Scientist: How does a nanobody grip a surface where greasy side chains lie among charges of both signs? That is the problem at this site on a RelE/ParE family toxin from a Hymenobacter type II toxin-antitoxin system.

The target is: MSDSNGQIRSLKIYGDEFWTFYNKQNQKIQDRILWTFRLIREIPVVPEKYLKHLTGTVGLYEIRISAGSDIFRIFCFFDEGRLVIVLNGFQKKTQKTPPNEIERAERLRKQYYEDKAK

The starting nanobody is: QVQLVESGGGLVQAGGSLRLSCAASGRTSRIIIMGWFRQAPGKEREFVAVVGWNGDDTDYAHSVKGRFTISRDNAKNTVYLQMNSLKPEDTAVYYCAVIIRRSPSRVYMYWGQGTQVTVSS

Folding the sequences together gives this model.
């Protein structure tokens, strides 16, 4: 087996919103998403072209996917134990991140911690 | 189980060219993405290039764009990296990686053992 390394991060998809987004995408975009998720799991320093802190937020990150001129973002955050919690995804149509997608991610993060505390 | 074998590394003068190859064997159905990474001494492994299933969905690290070309031959399950205009900064161990789809939402990633590229000034 050429891959003897364990993953250095785990990904967990919280809720159904990511899957609704994912299932609407064509196979090229789906493949790029899965590739990027594997990179996040396995590479110690993930290049900013794939994963970057979302400026103006506390601990929210965007997973960055591009195919040609089409741009997609998937919001996530880090929980304890090198766990990446994947929240929502969307296609970016302008240079500015839509505020409602940020609000959706923050709501999902709050819900995640409320569920975890139960 | 999938095995990856890199070849084509070596010593080359600045400005020169090398072509790396990486052949996948074993359970290779549904290889969907192939790519190259590199690791210089004292640095973290970094992305170099990626190519999608059709061979025309490519992407490159900024530092190699315009000098490196990734391609794949699906009949041979092989990915190539043509490296032109090489610089000393390109000196690294180069690793290939592949993603194989096993279910609609789950993939496995396999890495090669790496091939050394050394660019002398």

Colleague: The structures and binding effects here are all computed predictions, not experimental results. Numbering runs sequentially along each chain, without an antibody scheme. Initially, the binder's Ile33, Phe37, Val50, Ile99 and Met109 gather around Trp35 on a target helix, flanked by salt bridges.

Scientist: What does mutating the binder's methionine 109 to glutamine do?

Colleague: The predicted effect is negative. In CDR3, Met109 lies against the target's Trp35, Arg38, Leu39 and Glu42, whereas the variant cannot be placed reliably. A polar amide may suit that partly greasy patch poorly.

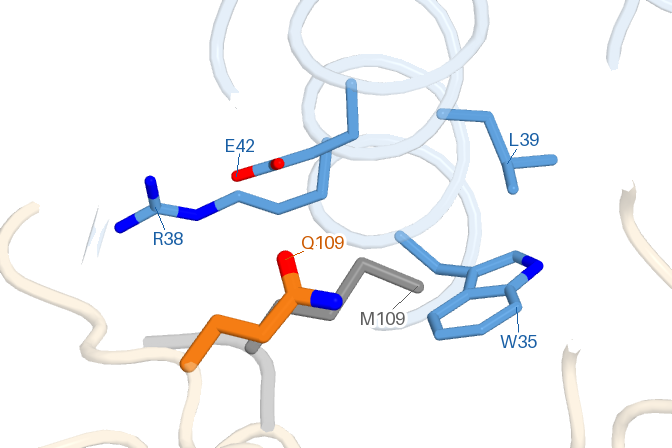
Methionine 109 to glutamine, with the old side chain gray, the new one orange, and target residues Trp35, Arg38, Leu39 and Glu42 blue. The close-ups each come from a single predicted structure, whose polar contacts are dashed; only those that persist from model to model count as bonds in the text.

Scientist: And arginine 101 to glutamate, also in CDR3?

Colleague: That is predicted to be deleterious relative to the start. Arg101 forms a salt bridge with the target's Asp31. The variant has no dependable pose, but reversing the charge plausibly turns attraction into repulsion.

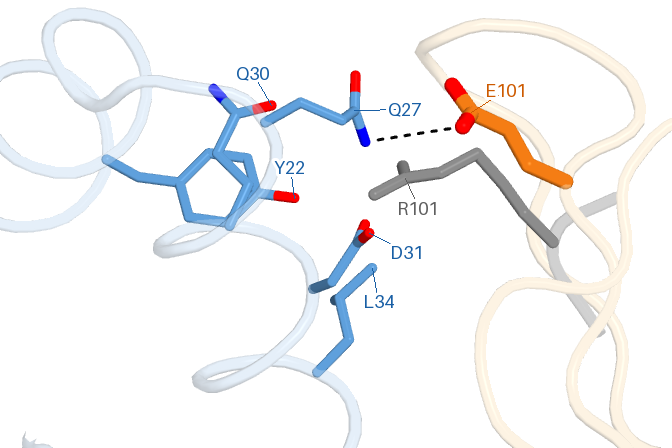
Arginine 101 to glutamate, near target Gln30, Asp31 and Leu34.

Scientist: What about methionine 109 to tyrosine?

Colleague: It is predicted to be neutral, so the start remains the running best. Of methionine's target partners, tyrosine keeps only Arg38. The binder shifts: its Arg45 reaches target Ile43, and its Phe47 reaches Trp35 and Leu39, while its Val107 leaves Arg38 and its Trp111 leaves Ile43. These gains and losses may cancel.

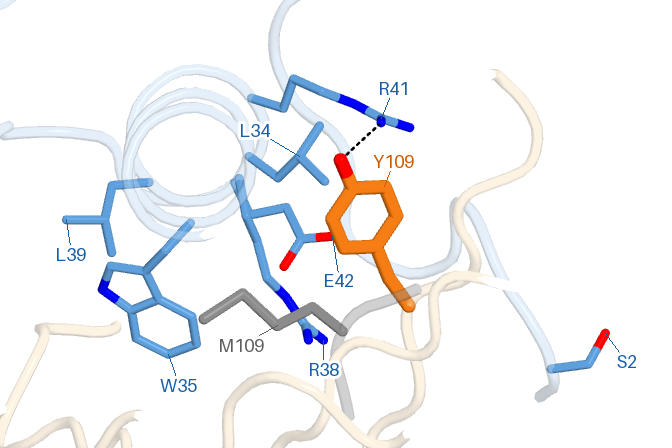
Methionine 109 to tyrosine, beside target Trp35, Arg38, Leu39 and Glu42.

Scientist: How does arginine 101 to glutamine fare?

Colleague: Its predicted effect is negative, and its placement is uncertain. Glutamine can hydrogen-bond but cannot form the salt bridge to target Asp31. Together with the glutamate variant, this suggests that the positive charge itself matters.

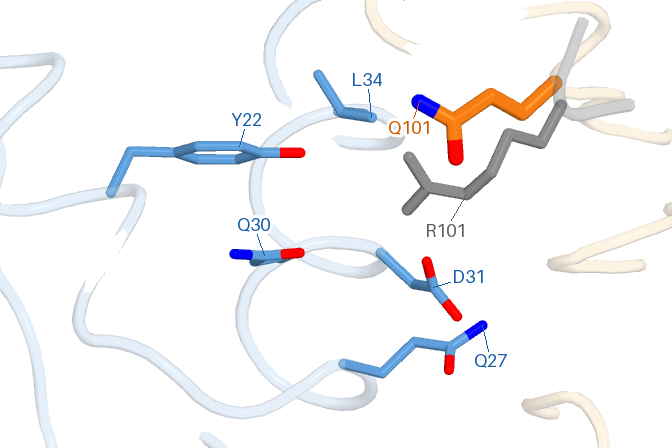
Arginine 101 to glutamine, overlaid on the earlier design's pose, with target Gln30, Asp31 and Leu34.

Scientist: What happens with valine 107 to phenylalanine?

Colleague: The mutation is predicted to be deleterious. This CDR3 valine nestles against the target's Leu34 and Arg38. No trustworthy arrangement emerges with phenylalanine, perhaps because the ring is too bulky there.

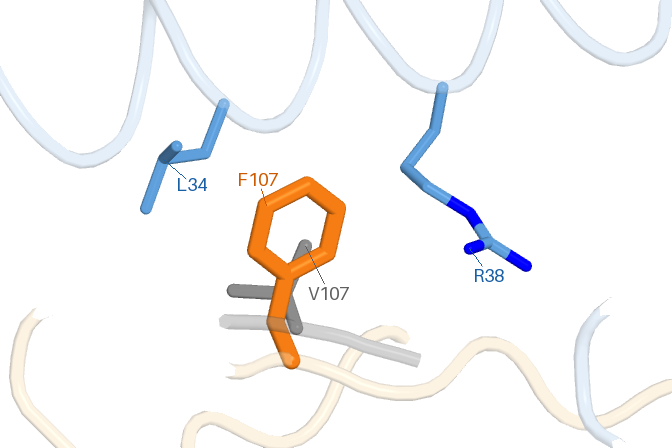
Valine 107 to phenylalanine, beside target Leu34 and Arg38.

Scientist: And isoleucine 33 to glutamate, in CDR1?

Colleague: Here the predicted effect is negative. Ile33 rests against the target's Asp31, Arg32 and Trp35. The variant's geometry is unresolved, but glutamate probably sacrifices hydrophobic contact while bringing a like charge near Asp31.

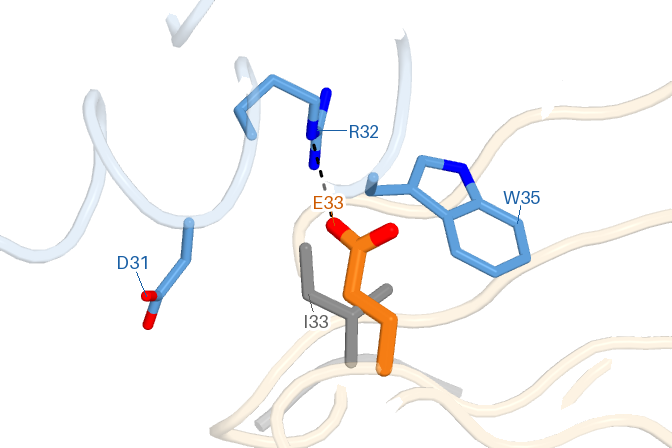
Isoleucine 33 to glutamate, with target Asp31, Arg32 and Trp35.

Scientist: What about alanine 97 to tryptophan?

Colleague: It is predicted to be deleterious. Ala97, at the base of CDR3, only grazes the target's Trp35. With tryptophan the binder finds no convincing pose, so there may be too little room for an indole.

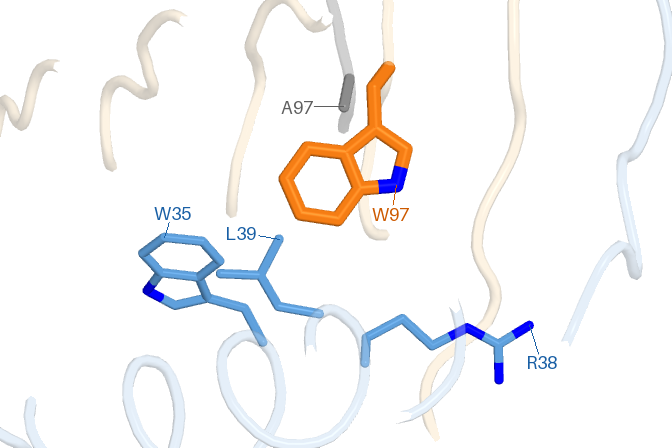
Alanine 97 to tryptophan, near target Trp35, Arg38 and Leu39.

Scientist: How does serine 105 to tyrosine fare?

Colleague: The predicted effect is positive and large, making this variant the running best. In CDR3, serine touches just the target's Trp19. Tyrosine lies against Trp19, Tyr22 and Asn23, and hydrogen-bonds to Asn23. Its ring appears to cover an aromatic patch that serine leaves mostly bare.

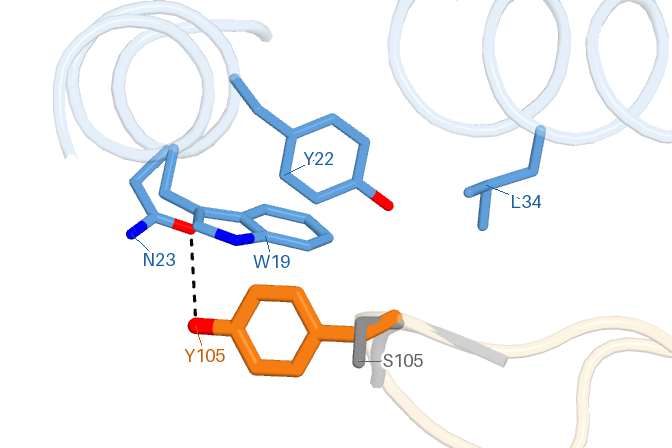
Serine 105 to tyrosine, with target Trp19, Tyr22 and Asn23.

Scientist: From there, what does tyrosine 105 to leucine do?

Colleague: That is predicted to be deleterious, so Tyr105 stays. Leucine still meets the target's Trp19 and Tyr22 but loses both packing and hydrogen bonding with Asn23. Hydrophobicity alone seems not to replace tyrosine's reach, flat ring and hydroxyl.

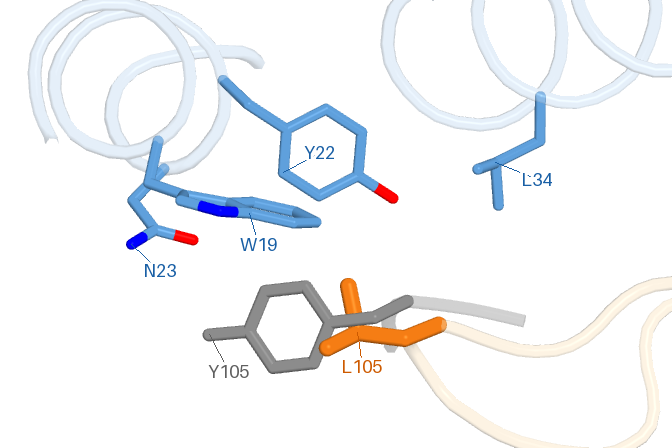
Tyrosine 105 to leucine, with target Trp19, Tyr22 and Asn23.

Scientist: And its neighbour, arginine 106 to aspartate?

Colleague: This mutation is predicted to be beneficial and is carried forward. Arginine merely brushes the target's Leu34, and in the starting design it sits near the like charge of target Arg41. Aspartate forms salt bridges with both Arg38 and Arg41, apparently supplying the charge that this side of the helix favors.

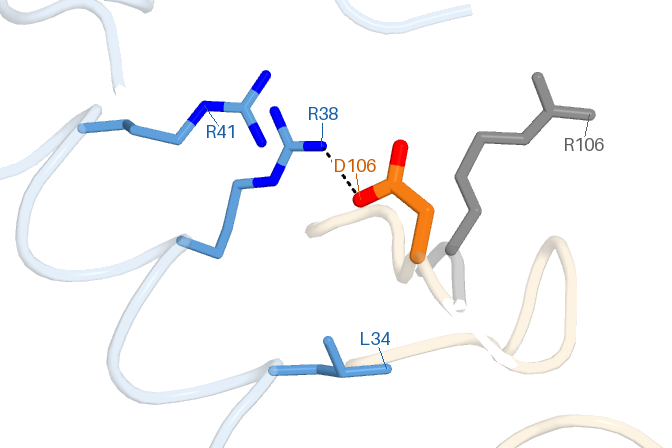
Arginine 106 to aspartate, near target Leu34, Arg38 and Arg41.

Scientist: What about glycine 52 to tryptophan, in CDR2?

Colleague: The predicted effect is positive, and Trp52 joins Tyr105 and Asp106 in the running best. Glycine hardly reaches the target's Arg32, whereas the indole lies against Arg32 and Trp35, probably filling vacant space. Elsewhere, binder Arg101 gains packing with target Leu34, and binder Val107 with Arg38. Tyr105 loses its hydrogen bond to target Asn23, so that bond seems dispensable.

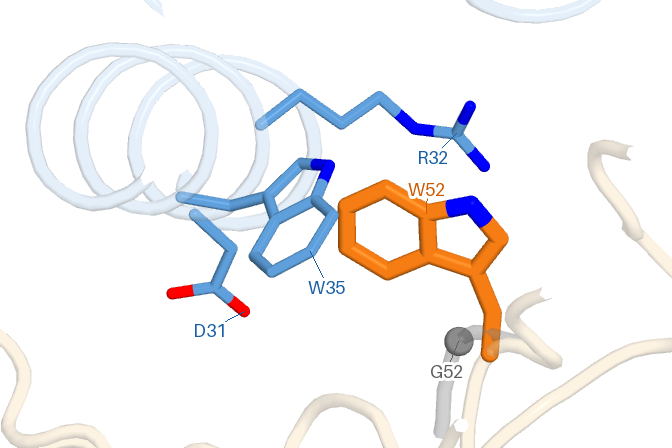
Glycine 52 to tryptophan, beside target Asp31, Arg32 and Trp35.

Scientist: What happens with valine 107 to tryptophan?

Colleague: It is predicted to be strongly deleterious. The backbone hydrogen bond to target Arg38 and the Leu34 contact survive, but the side chain leaves Arg38 for Asp31 and Trp35. Binder Ile32 loses target Asp31, and binder Arg101 loses Gln30 and Leu34, although the binder's Asp57, Tyr60 and Tyr105 gain polar contacts. As with phenylalanine, bulk may be the trouble, here displacing neighbours.

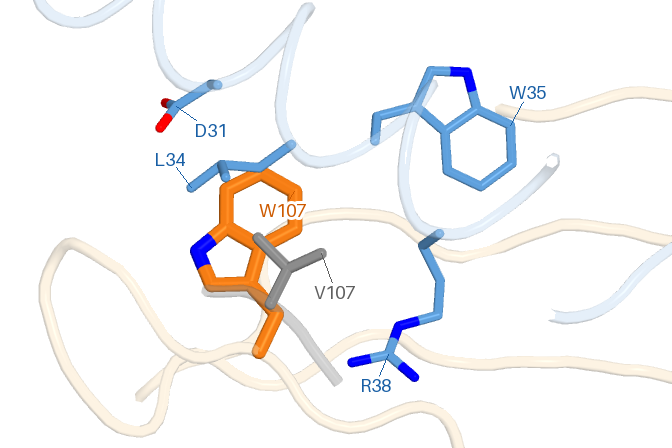
Valine 107 to tryptophan, among target Asp31, Leu34, Trp35 and Arg38.

Scientist: And isoleucine 33 to leucine?

Colleague: The swap is predicted to be neutral and is not kept. Either side chain contacts the target's Trp35, which binder Met109 also touches in the variant. Given the glutamate result, hydrophobic character may matter more here than exact branching.

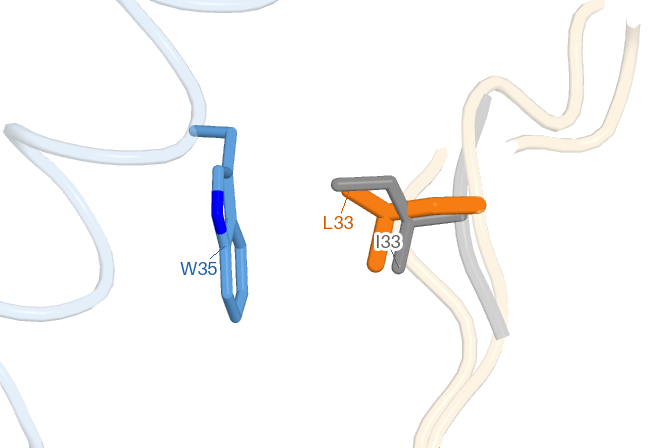
Isoleucine 33 to leucine, beside target Trp35.

Scientist: What does aspartate 59 to tryptophan do in CDR2?

Colleague: Its predicted effect is strongly negative. Asp59 lies against the target's Lys49, forms a salt bridge with it, and hydrogen-bonds to Tyr50. Tryptophan touches Pro47, Lys49 and Tyr50 but makes neither polar interaction, and the binder's framework Phe47 loses contact with Pro47 and Tyr50. The new packing seems a poor trade on this target loop.

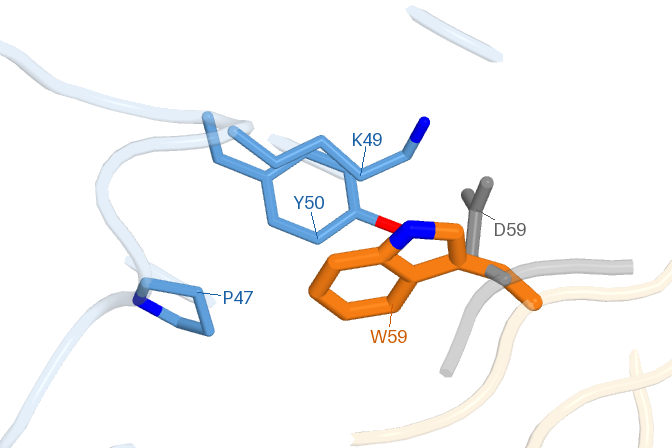
Aspartate 59 to tryptophan, with target Pro47, Lys49 and Tyr50.

Scientist: How about proline 104 to methionine, in CDR3?

Colleague: The predicted effect is neutral, so proline stays. Both residues hydrogen-bond to the target's Tyr22 through the backbone, and methionine adds no contact, which probably explains the indifference.

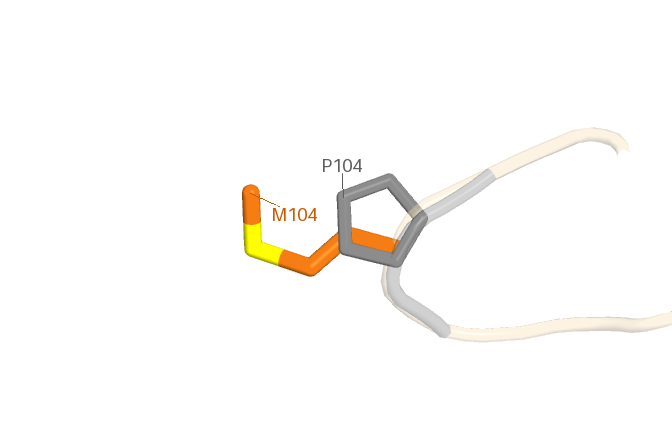
Proline 104 to methionine, with no target residue close enough to be drawn.

Scientist: And proline 104 to tyrosine?

Colleague: That too is predicted to be neutral and is not adopted. Tyrosine keeps the backbone bond, lies against the target's Tyr22 and Gln30, and hydrogen-bonds to Asn23 and Gln30. However, binder Tyr105 loses its contact with Tyr22, so the adjacent rings may compete for one patch.

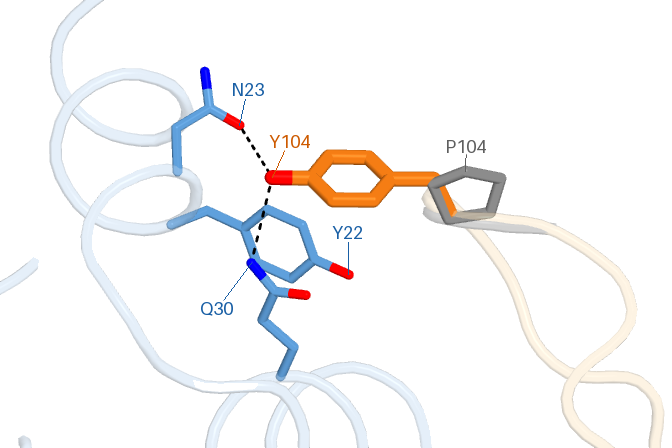
Proline 104 to tyrosine, near target Tyr22, Asn23 and Gln30.

Scientist: Which design is best overall?

Colleague: The one combining serine 105 to tyrosine, arginine 106 to aspartate and glycine 52 to tryptophan. Against the start, the predicted effect is strongly positive, and the interface is modelled with confidence.

Its sequence is: QVQLVESGGGLVQAGGSLRLSCAASGRTSRIIIMGWFRQAPGKEREFVAVVWWNGDDTDYAHSVKGRFTISRDNAKNTVYLQMNSLKPEDTAVYYCAVIIRRSPYDVYMYWGQGTQVTVSS

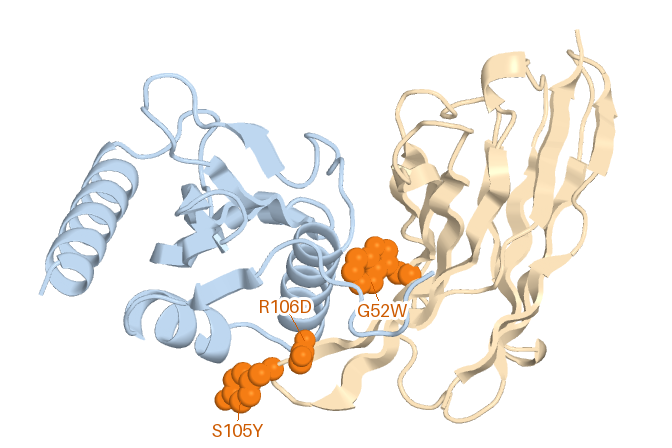
The whole final complex, with the target pale blue, the binder pale orange, and side chains that differ from the start as orange spheres.

Scientist: So what does this target want from a binder?

Colleague: The predictions favor aromatic rings where there appears to be room: binder Tyr105 on target Trp19 and Tyr22, and binder Trp52 on Arg32 and Trp35. They also favor matched charges, with the binder's Arg101 facing target Asp31, its Asp106 facing Arg38 and Arg41, and its Asp59 facing Lys49.

Among the side chains tried, binder position 33 accepts isoleucine or leucine, 109 accepts methionine or tyrosine, and 107 does best with compact valine, while 104 tolerates change without benefit. The predictions argue against glutamate at 33, glutamine at 109, losing the positive charge at 101, and large rings at 59, 97 or 107.